The target is a Swt1-like HEPN domain-containing protein.

Target sequence: MNEKELEYMKSAYGMLYEIEVKLDRMIVANLTKKYGYTWLLQRYETKTALHTRISYFVRYPNTLPHFTEDQIKLLYKLPNIRNKIAHAVLIDESEYKQIEKCYRLVKRQPIRKRERKSLIS

Starting nanobody, numbered sequentially along the chain: QVQLQESGGGLVQAGGSLRLSCAASGSTLRNSAMGWYRQAPGKEREFVAGIRSELYTLYADSVKGRFTISRDNAKNTVYLQMNSLKPEDTAVYYCAVAINGEIVDDYIPPSEMEYWGQGTQVTVSS

Structure prediction before any mutation:
Amino acid sequence: MNEKELEYMKSAYGMLYEIEVKLDRMIVANLTKKYGYTWLLQRYETKTALHTRISYFVRYPNTLPHFTEDQIKLLYKLPNIRNKIAHAVLIDESEYKQIEKCYRLVKRQPIRKRERKSLIS
Amino acid sequence: QVQLQESGGGLVQAGGSLRLSCAASGSTLRNSAMGWYRQAPGKEREFVAGIRSELYTLYADSVKGRFTISRDNAKNTVYLQMNSLKPEDTAVYYCAVAINGEIVDDYIPPSEMEYWGQGTQVTVSS
């Protein structure tokens, strides 16, 4: 692996790491607020797999910041790419772009779900 | 008011297959959790399968690998594909919905469901 390929893989890993950390923070902050810290400790493992972490956004759509169904499908592509990076397998440009899309998608979400709605519905 | 109508029950030999349907009408099902439950004679109603989005499904251990829950958003319908049926699967099967409900644990208790269908009988002969 040459120097350019190494920088490419480190960049991909960095984005993936930030995605995982932020998803975790979103889960912990919002579920603690709604259900309490003791409830969360009995149910959520911070070491859980990325796939399981993503599933929380499907299970708790009213408590966690919202992702559309298409956005969730995009996030679910990450576990396979994560496994390639973990085995030092060079990812292709399509996989790198998938990470970038997910990174931008997750980065613009707030940690805490907004409580404010439109004025009147 | 949501109205649920099950169909597809019947008599089938052990090892056979059935496909249950649950058509929803009335209100929007956006953000709803939907599930299938069953009740055999002399037993309490038990969770069988649940779905929120096509991307999150869950199953009772007794049906994993044999049953598949799915939904058709265009028809506002949830399905339960039941394969490799056993006599112990004999029960009345109910469809249920929790509008704006969340999947809190690894199953959806019947008490979380707001609307129920009338039930459809599934009988599996040995």

All structures and outcomes below are computed predictions, unconfirmed by experiment.

The first trial makes the edit S53F in CDR2 of the starting binder, which has no reliable placement on the target. Under S53F, the predicted affinity hardly moves. The binder still cannot be placed, so no contacts explain the result, and the starting design stays.

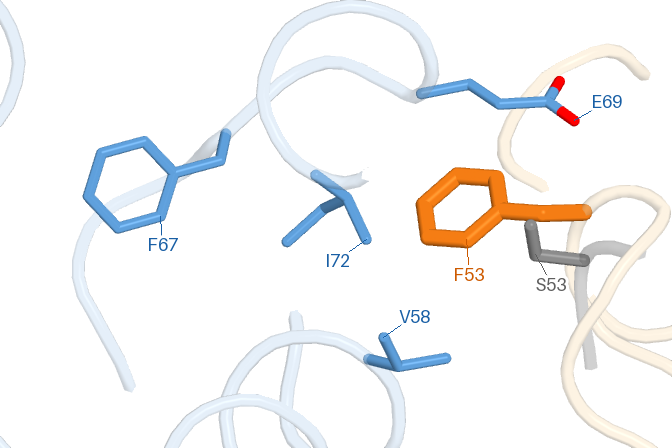
Binder edit S53F, with the old side chain in gray, the new one in orange and target V58, F67, E69 and I72 in blue. These views use one predicted model apiece and draw its polar contacts as dashes; the discussion ignores those that don't recur across predictions.

Trial 2 combines S53F and L55F in CDR2 with E102D in CDR3, again with no earlier contacts to go by. These edits are expected to strengthen the complex greatly, and all three are carried forward. Binder F53 rests against target V58, T68, E69 and I72, and binder F55 against the helical target residues I72, K73 and Y76. Binder D102 hydrogen-bonds to target Y35 and T63 and to the backbone of N62 and T63. The rings plausibly bury nonpolar surface while the aspartate anchors a loop, but this trial cannot apportion the credit.

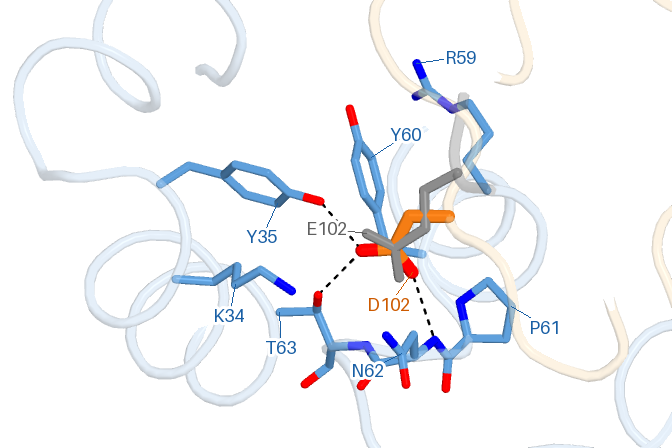
Binder edit E102D beside target K34, Y35 and R59 through T63.

Trial 3 makes E54S in CDR2 and E112D in CDR3. Binder E54 hydrogen-bonds through its backbone to target E69, with the two negative charges close together, while binder E112 has no lasting contact. Should the binder carry both edits, its affinity is predicted to rise, and both are kept. S54 retains the backbone bond and adds a side-chain bond to target E69. Binder R52 gains a bond to the backbone of target F57, and binder V104 meets target W39, although binder R30 and N31 lose bonds to target D70 and E69, respectively. Since D112 also stays off the target, relief of charge repulsion is the likelier cause, though it is not isolated.

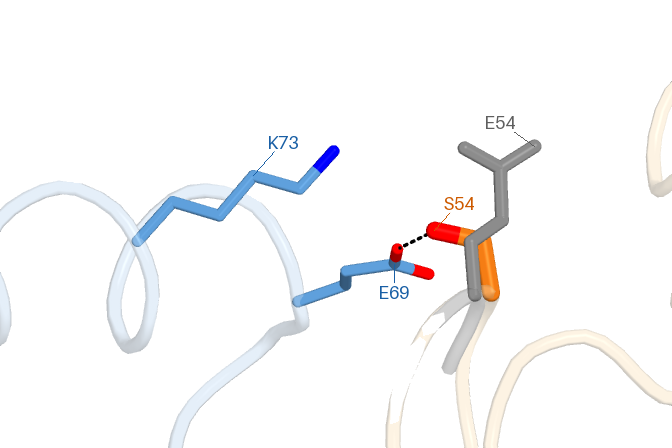
Binder edit E54S beside target E69 and K73.

Trial 4 makes A33I in CDR1, where the alanine has no consistent target contact. Under A33I, the modelled affinity moves upward, making this the best design so far. I33 reaches target P61, while binder N100 loses its packing against target N62. The larger, branched side chain probably fills a nonpolar gap beside the proline ring.

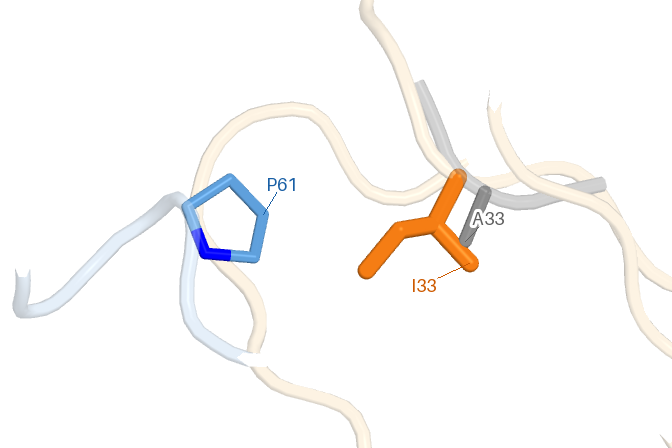
Binder edit A33I beside target P61.

Trial 5 makes I33R, S54G and D102N. The old residues touch target P61, bond to target E69 and grip the target loop around N62, respectively. The combination is expected to weaken the complex greatly and is dropped. R33 finds no steady partner, G54 only grazes target E69, and N102 loses the bond to the backbone of target T63. All three sites give up contacts, so no single edit can be blamed.

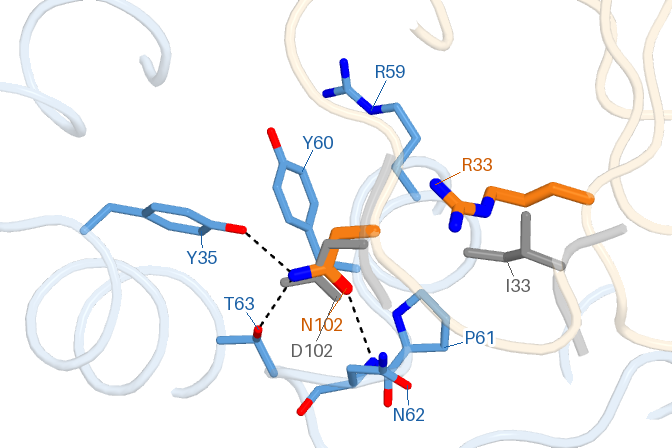
Binder edits D102N and I33R beside target Y35 and R59 through T63.

Trial 6 pairs S54G with the CDR3 edits N100D and V104R. Binder S54 bonds to target E69, the backbone of binder N100 bonds to target N62, and binder V104 lies against target Y35 and W39. Should the binder carry these edits, its computed affinity will fall sharply, so none is kept. G54 and D100 lose those bonds. R104 keeps target Y35 and gains a bond from its backbone to target Y60, but leaves W39. Lost hydrogen bonds and a charge on an aromatic patch may both contribute.

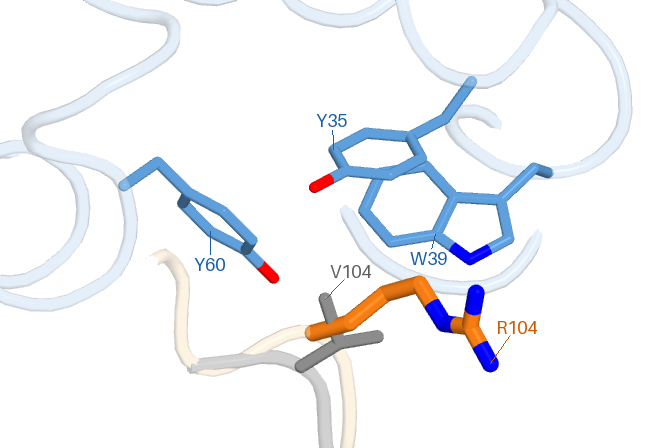
Binder edit V104R beside target Y35, W39 and Y60.

Trial 7 makes I33L, at the binder residue that covers target P61. Under I33L, the predicted affinity moves downward, and isoleucine stays. L33 makes no lasting contact, and binder R52 loses its bond to the backbone of target F57. The two side chains are equal in size and similarly nonpolar, which suggests that shape matters here, with branching near the backbone preferred.

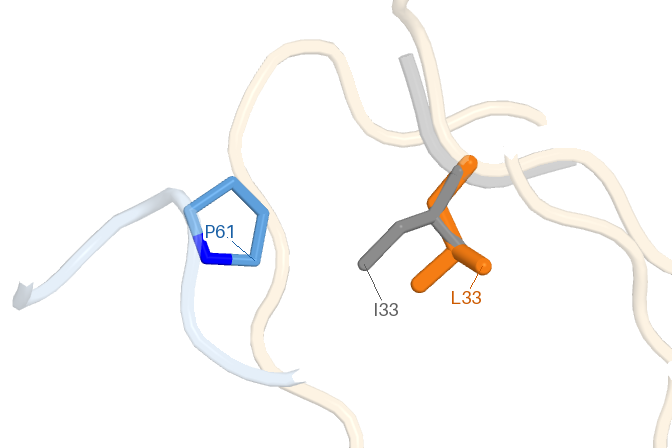
Binder edit I33L beside target P61.

Trial 8 makes D102E, restoring the starting residue where the aspartate bonds to target Y35, N62 and T63. This edit is expected to weaken the complex and is discarded. E102 keeps those bonds and even adds a salt bridge to target K34. Elsewhere, some contacts form, but binder N31, I33 and R52 part from target H66, P61 and F57, respectively. The extra methylene may shift the binder enough to outweigh the new salt bridge.

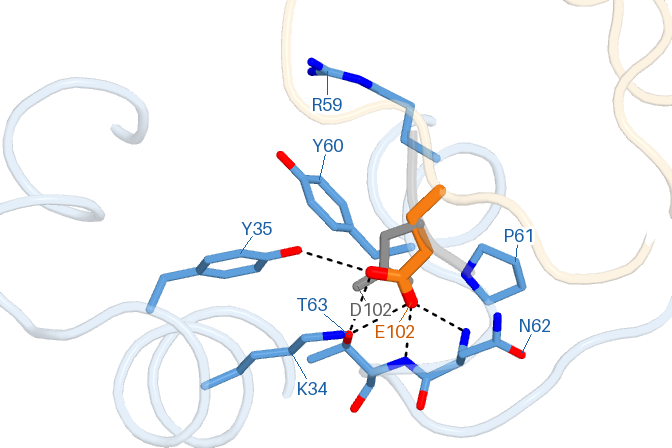
Binder edit D102E beside target K34, Y35 and R59 through T63.

Trial 9 makes F53W and F55M. In the best design so far, F53 contacts target V58, T68, E69 and I72, and F55 contacts target E69, K73 and Y76. Should the binder carry this pair, its affinity is predicted to fall steeply, so both phenylalanines stay. The binder no longer has a dependable position on the target. Tryptophan may be too bulky, or flexible methionine a poor substitute for a flat ring, but no contacts are available to decide.

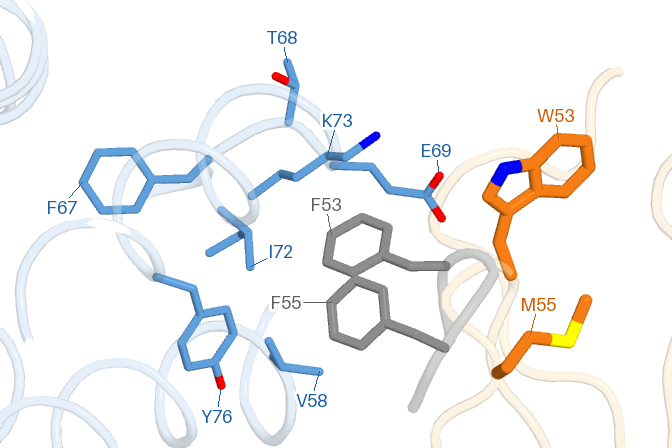
Binder edits F53W and F55M beside target V58, T68, E69, I72, K73 and Y76.

Trial 10 makes F53L and S54T, changing the ring that spans target V58 and I72 and the serine that bonds to target E69. Under these edits, the modelled affinity moves downward, and neither is retained. T54 preserves both bonds, whereas L53 keeps target V58 and E69 but loses T68 and I72. The binder's CDR1 also leaves target H66 and P61. Leucine probably underfills the site, although an effect of threonine cannot be excluded.

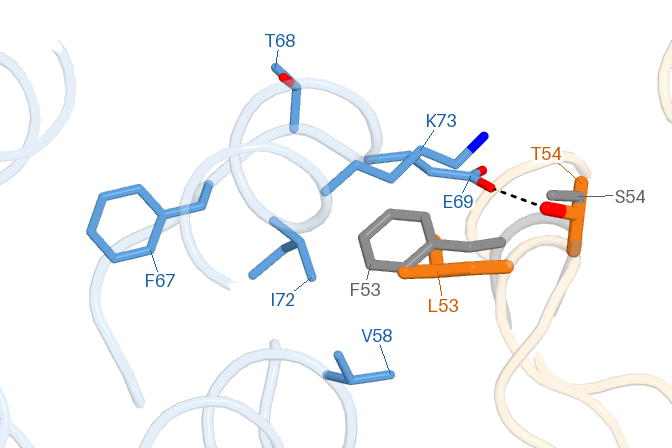
Binder edits F53L and S54T beside target V58, T68, E69, I72 and K73.

Trial 11 makes R30K in CDR1, where the arginine only brushes target E69. The edit is expected to leave the complex essentially unchanged and is not adopted. K30 makes the same glancing contact, so this peripheral position seems indifferent to which positive side chain it carries.

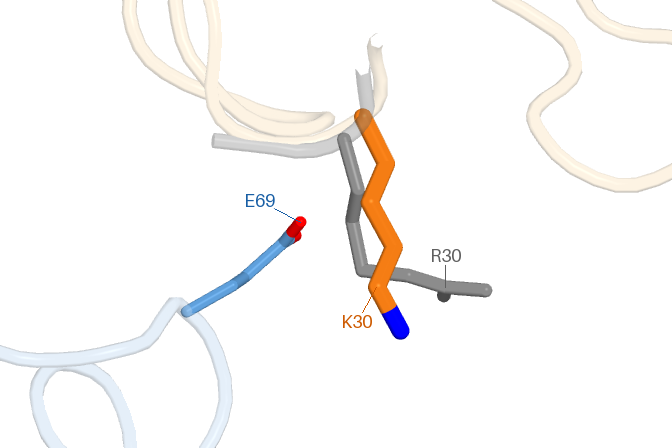
Binder edit R30K beside target E69.

Trial 12 makes N31Y in CDR1, where the asparagine sits against target H66. Should the binder carry N31Y, its computed affinity will fall, so asparagine remains. Y31 keeps target H66 and also reaches T68. The contacts do not explain the decline, and touching more of the target evidently need not help.

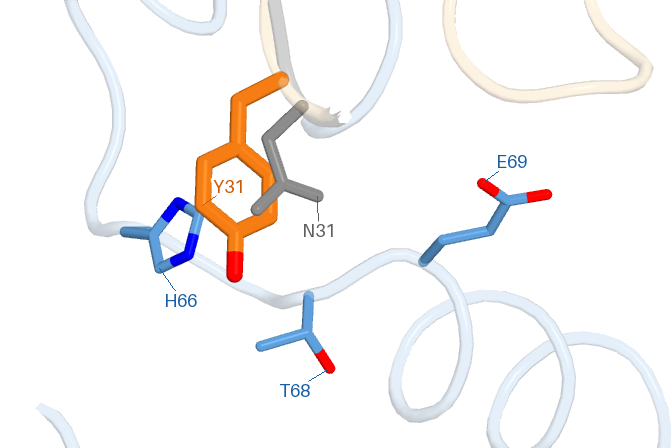
Binder edit N31Y beside target H66, T68 and E69.

Trial 13 makes F53R and N100Q. Binder F53 covers the target patch around V58 and I72, and the backbone of binder N100 bonds to target N62. Under this pair, the predicted affinity moves far downward, and both are rejected. R53 forms a salt bridge with target E69 and a bond to the backbone of F67, but gives up T68 and I72. Q100 scarcely meets target N62, and CDR1 loses target H66 and P61. New polar contacts apparently fail to repay the lost packing, though either edit could contribute.

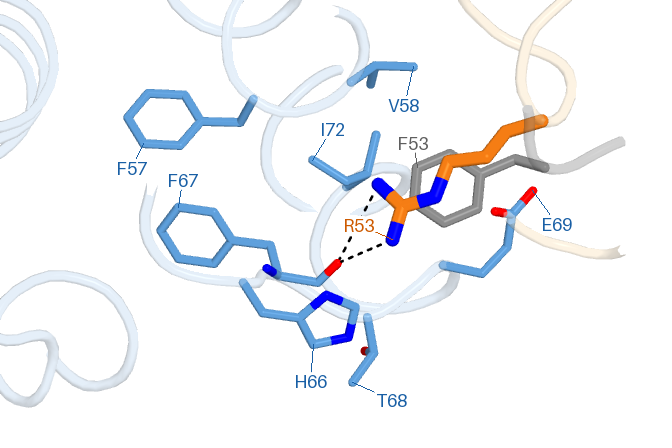
Binder edit F53R beside target V58, F67, T68, E69 and I72.

Trial 14 makes R52Y in CDR2, where the arginine bonds to the backbone of target F57 and V58 and leans on P61. R52Y is expected to leave the complex about as strong as before, and the best design so far stands. Y52 lies against target V58 and P61 without those bonds, and binder I33 loses its contact with P61. Aromatic packing may compensate for what is lost.

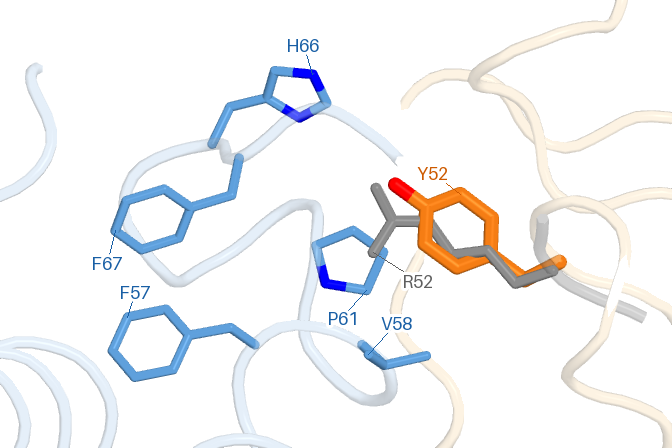
Binder edit R52Y beside target F57, V58, P61, H66 and F67.

Trial 15 makes R30P and F53Y. Binder R30 skims target E69, while binder F53 contacts target V58, T68, E69 and I72. Should the binder carry both, its affinity is predicted to fall, so they are set aside. P30 has no steady contact, Y53 keeps only target V58 and E69, and CDR1 again leaves target H66 and P61. The added hydroxyl may suit this largely nonpolar patch poorly, or proline may reshape CDR1.

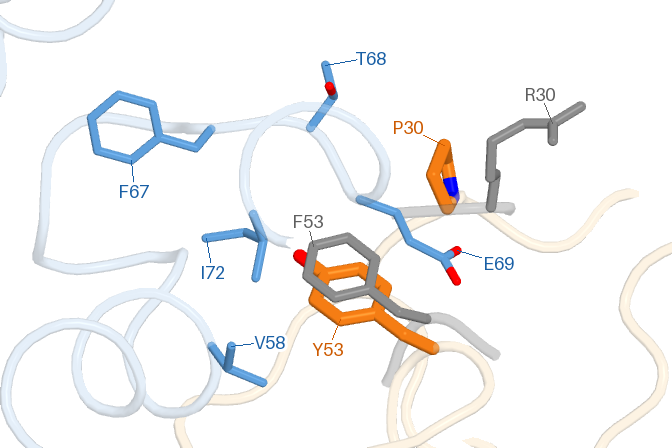
Binder edits F53Y and R30P beside target V58, F67, T68, E69 and I72.

Trial 16 makes F53R and I103W. Binder F53 occupies the patch just described, and I103 in CDR3 rests on target R59, sharing a backbone-to-backbone hydrogen bond with it. These edits are expected to weaken the complex greatly and are not kept. The binder cannot be placed reliably, leaving no contacts to interpret. Because R53 allows a placement in trial 13, the bulky tryptophan may add a disruption of its own.

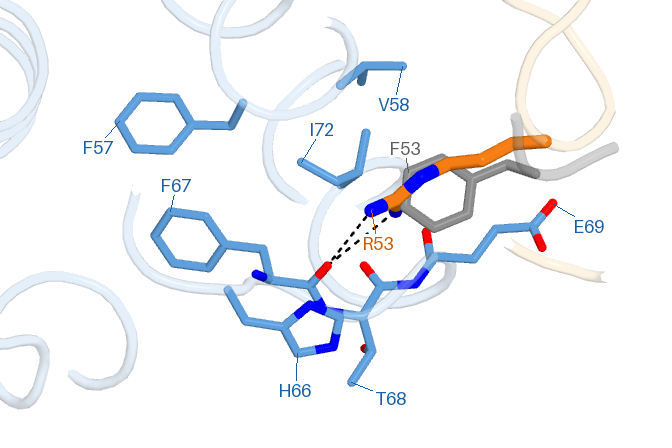
Binder edit F53R beside target F57, V58, H66 through E69, and I72.

The best design overall comes from trial 4 and carries A33I, S53F, E54S, L55F and E102D. It has a confidently modelled interface and is predicted to bind far better than the start.

Final sequence: QVQLQESGGGLVQAGGSLRLSCAASGSTLRNSIMGWYRQAPGKEREFVAGIRFSFYTLYADSVKGRFTISRDNAKNTVYLQMNSLKPEDTAVYYCAVAINGDIVDDYIPPSDMEYWGQGTQVTVSS

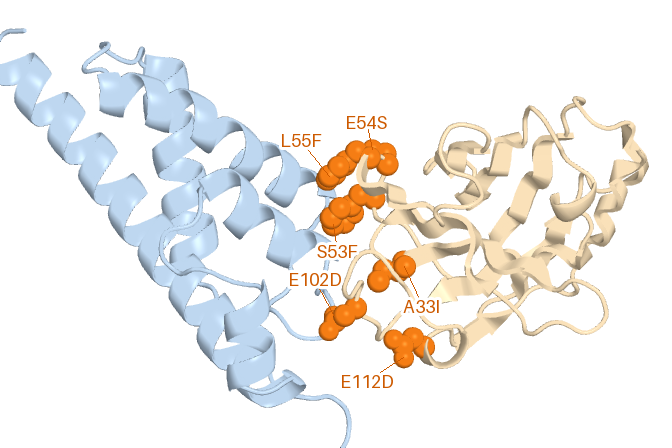
The whole final complex, with the target in pale blue, the binder in pale orange and side chains that differ from the start as orange spheres.

Against this target, the predictions favor phenylalanines at binder positions 53 and 55, covering target V58 and the helix from E69 to Y76, with a small, neutral hydrogen-bonding side chain at binder position 54 beside target E69. At the target loop from Y60 to T63, they favor isoleucine at binder position 33 and aspartate at 102. Binder I103 on target R59, V104 on target Y35 and W39, and a salt bridge from binder D105 to target R43 extend the interface. Binder position 30 tolerates lysine, and 52 tolerates tyrosine.

The predictions disfavor the binder edits I33L, N31Y and D102E individually. With less certainty, because the edits come in combination, they also argue against glutamate or glycine at binder position 54, replacing either phenylalanine, arginine at 33 or 104, and tryptophan at 103.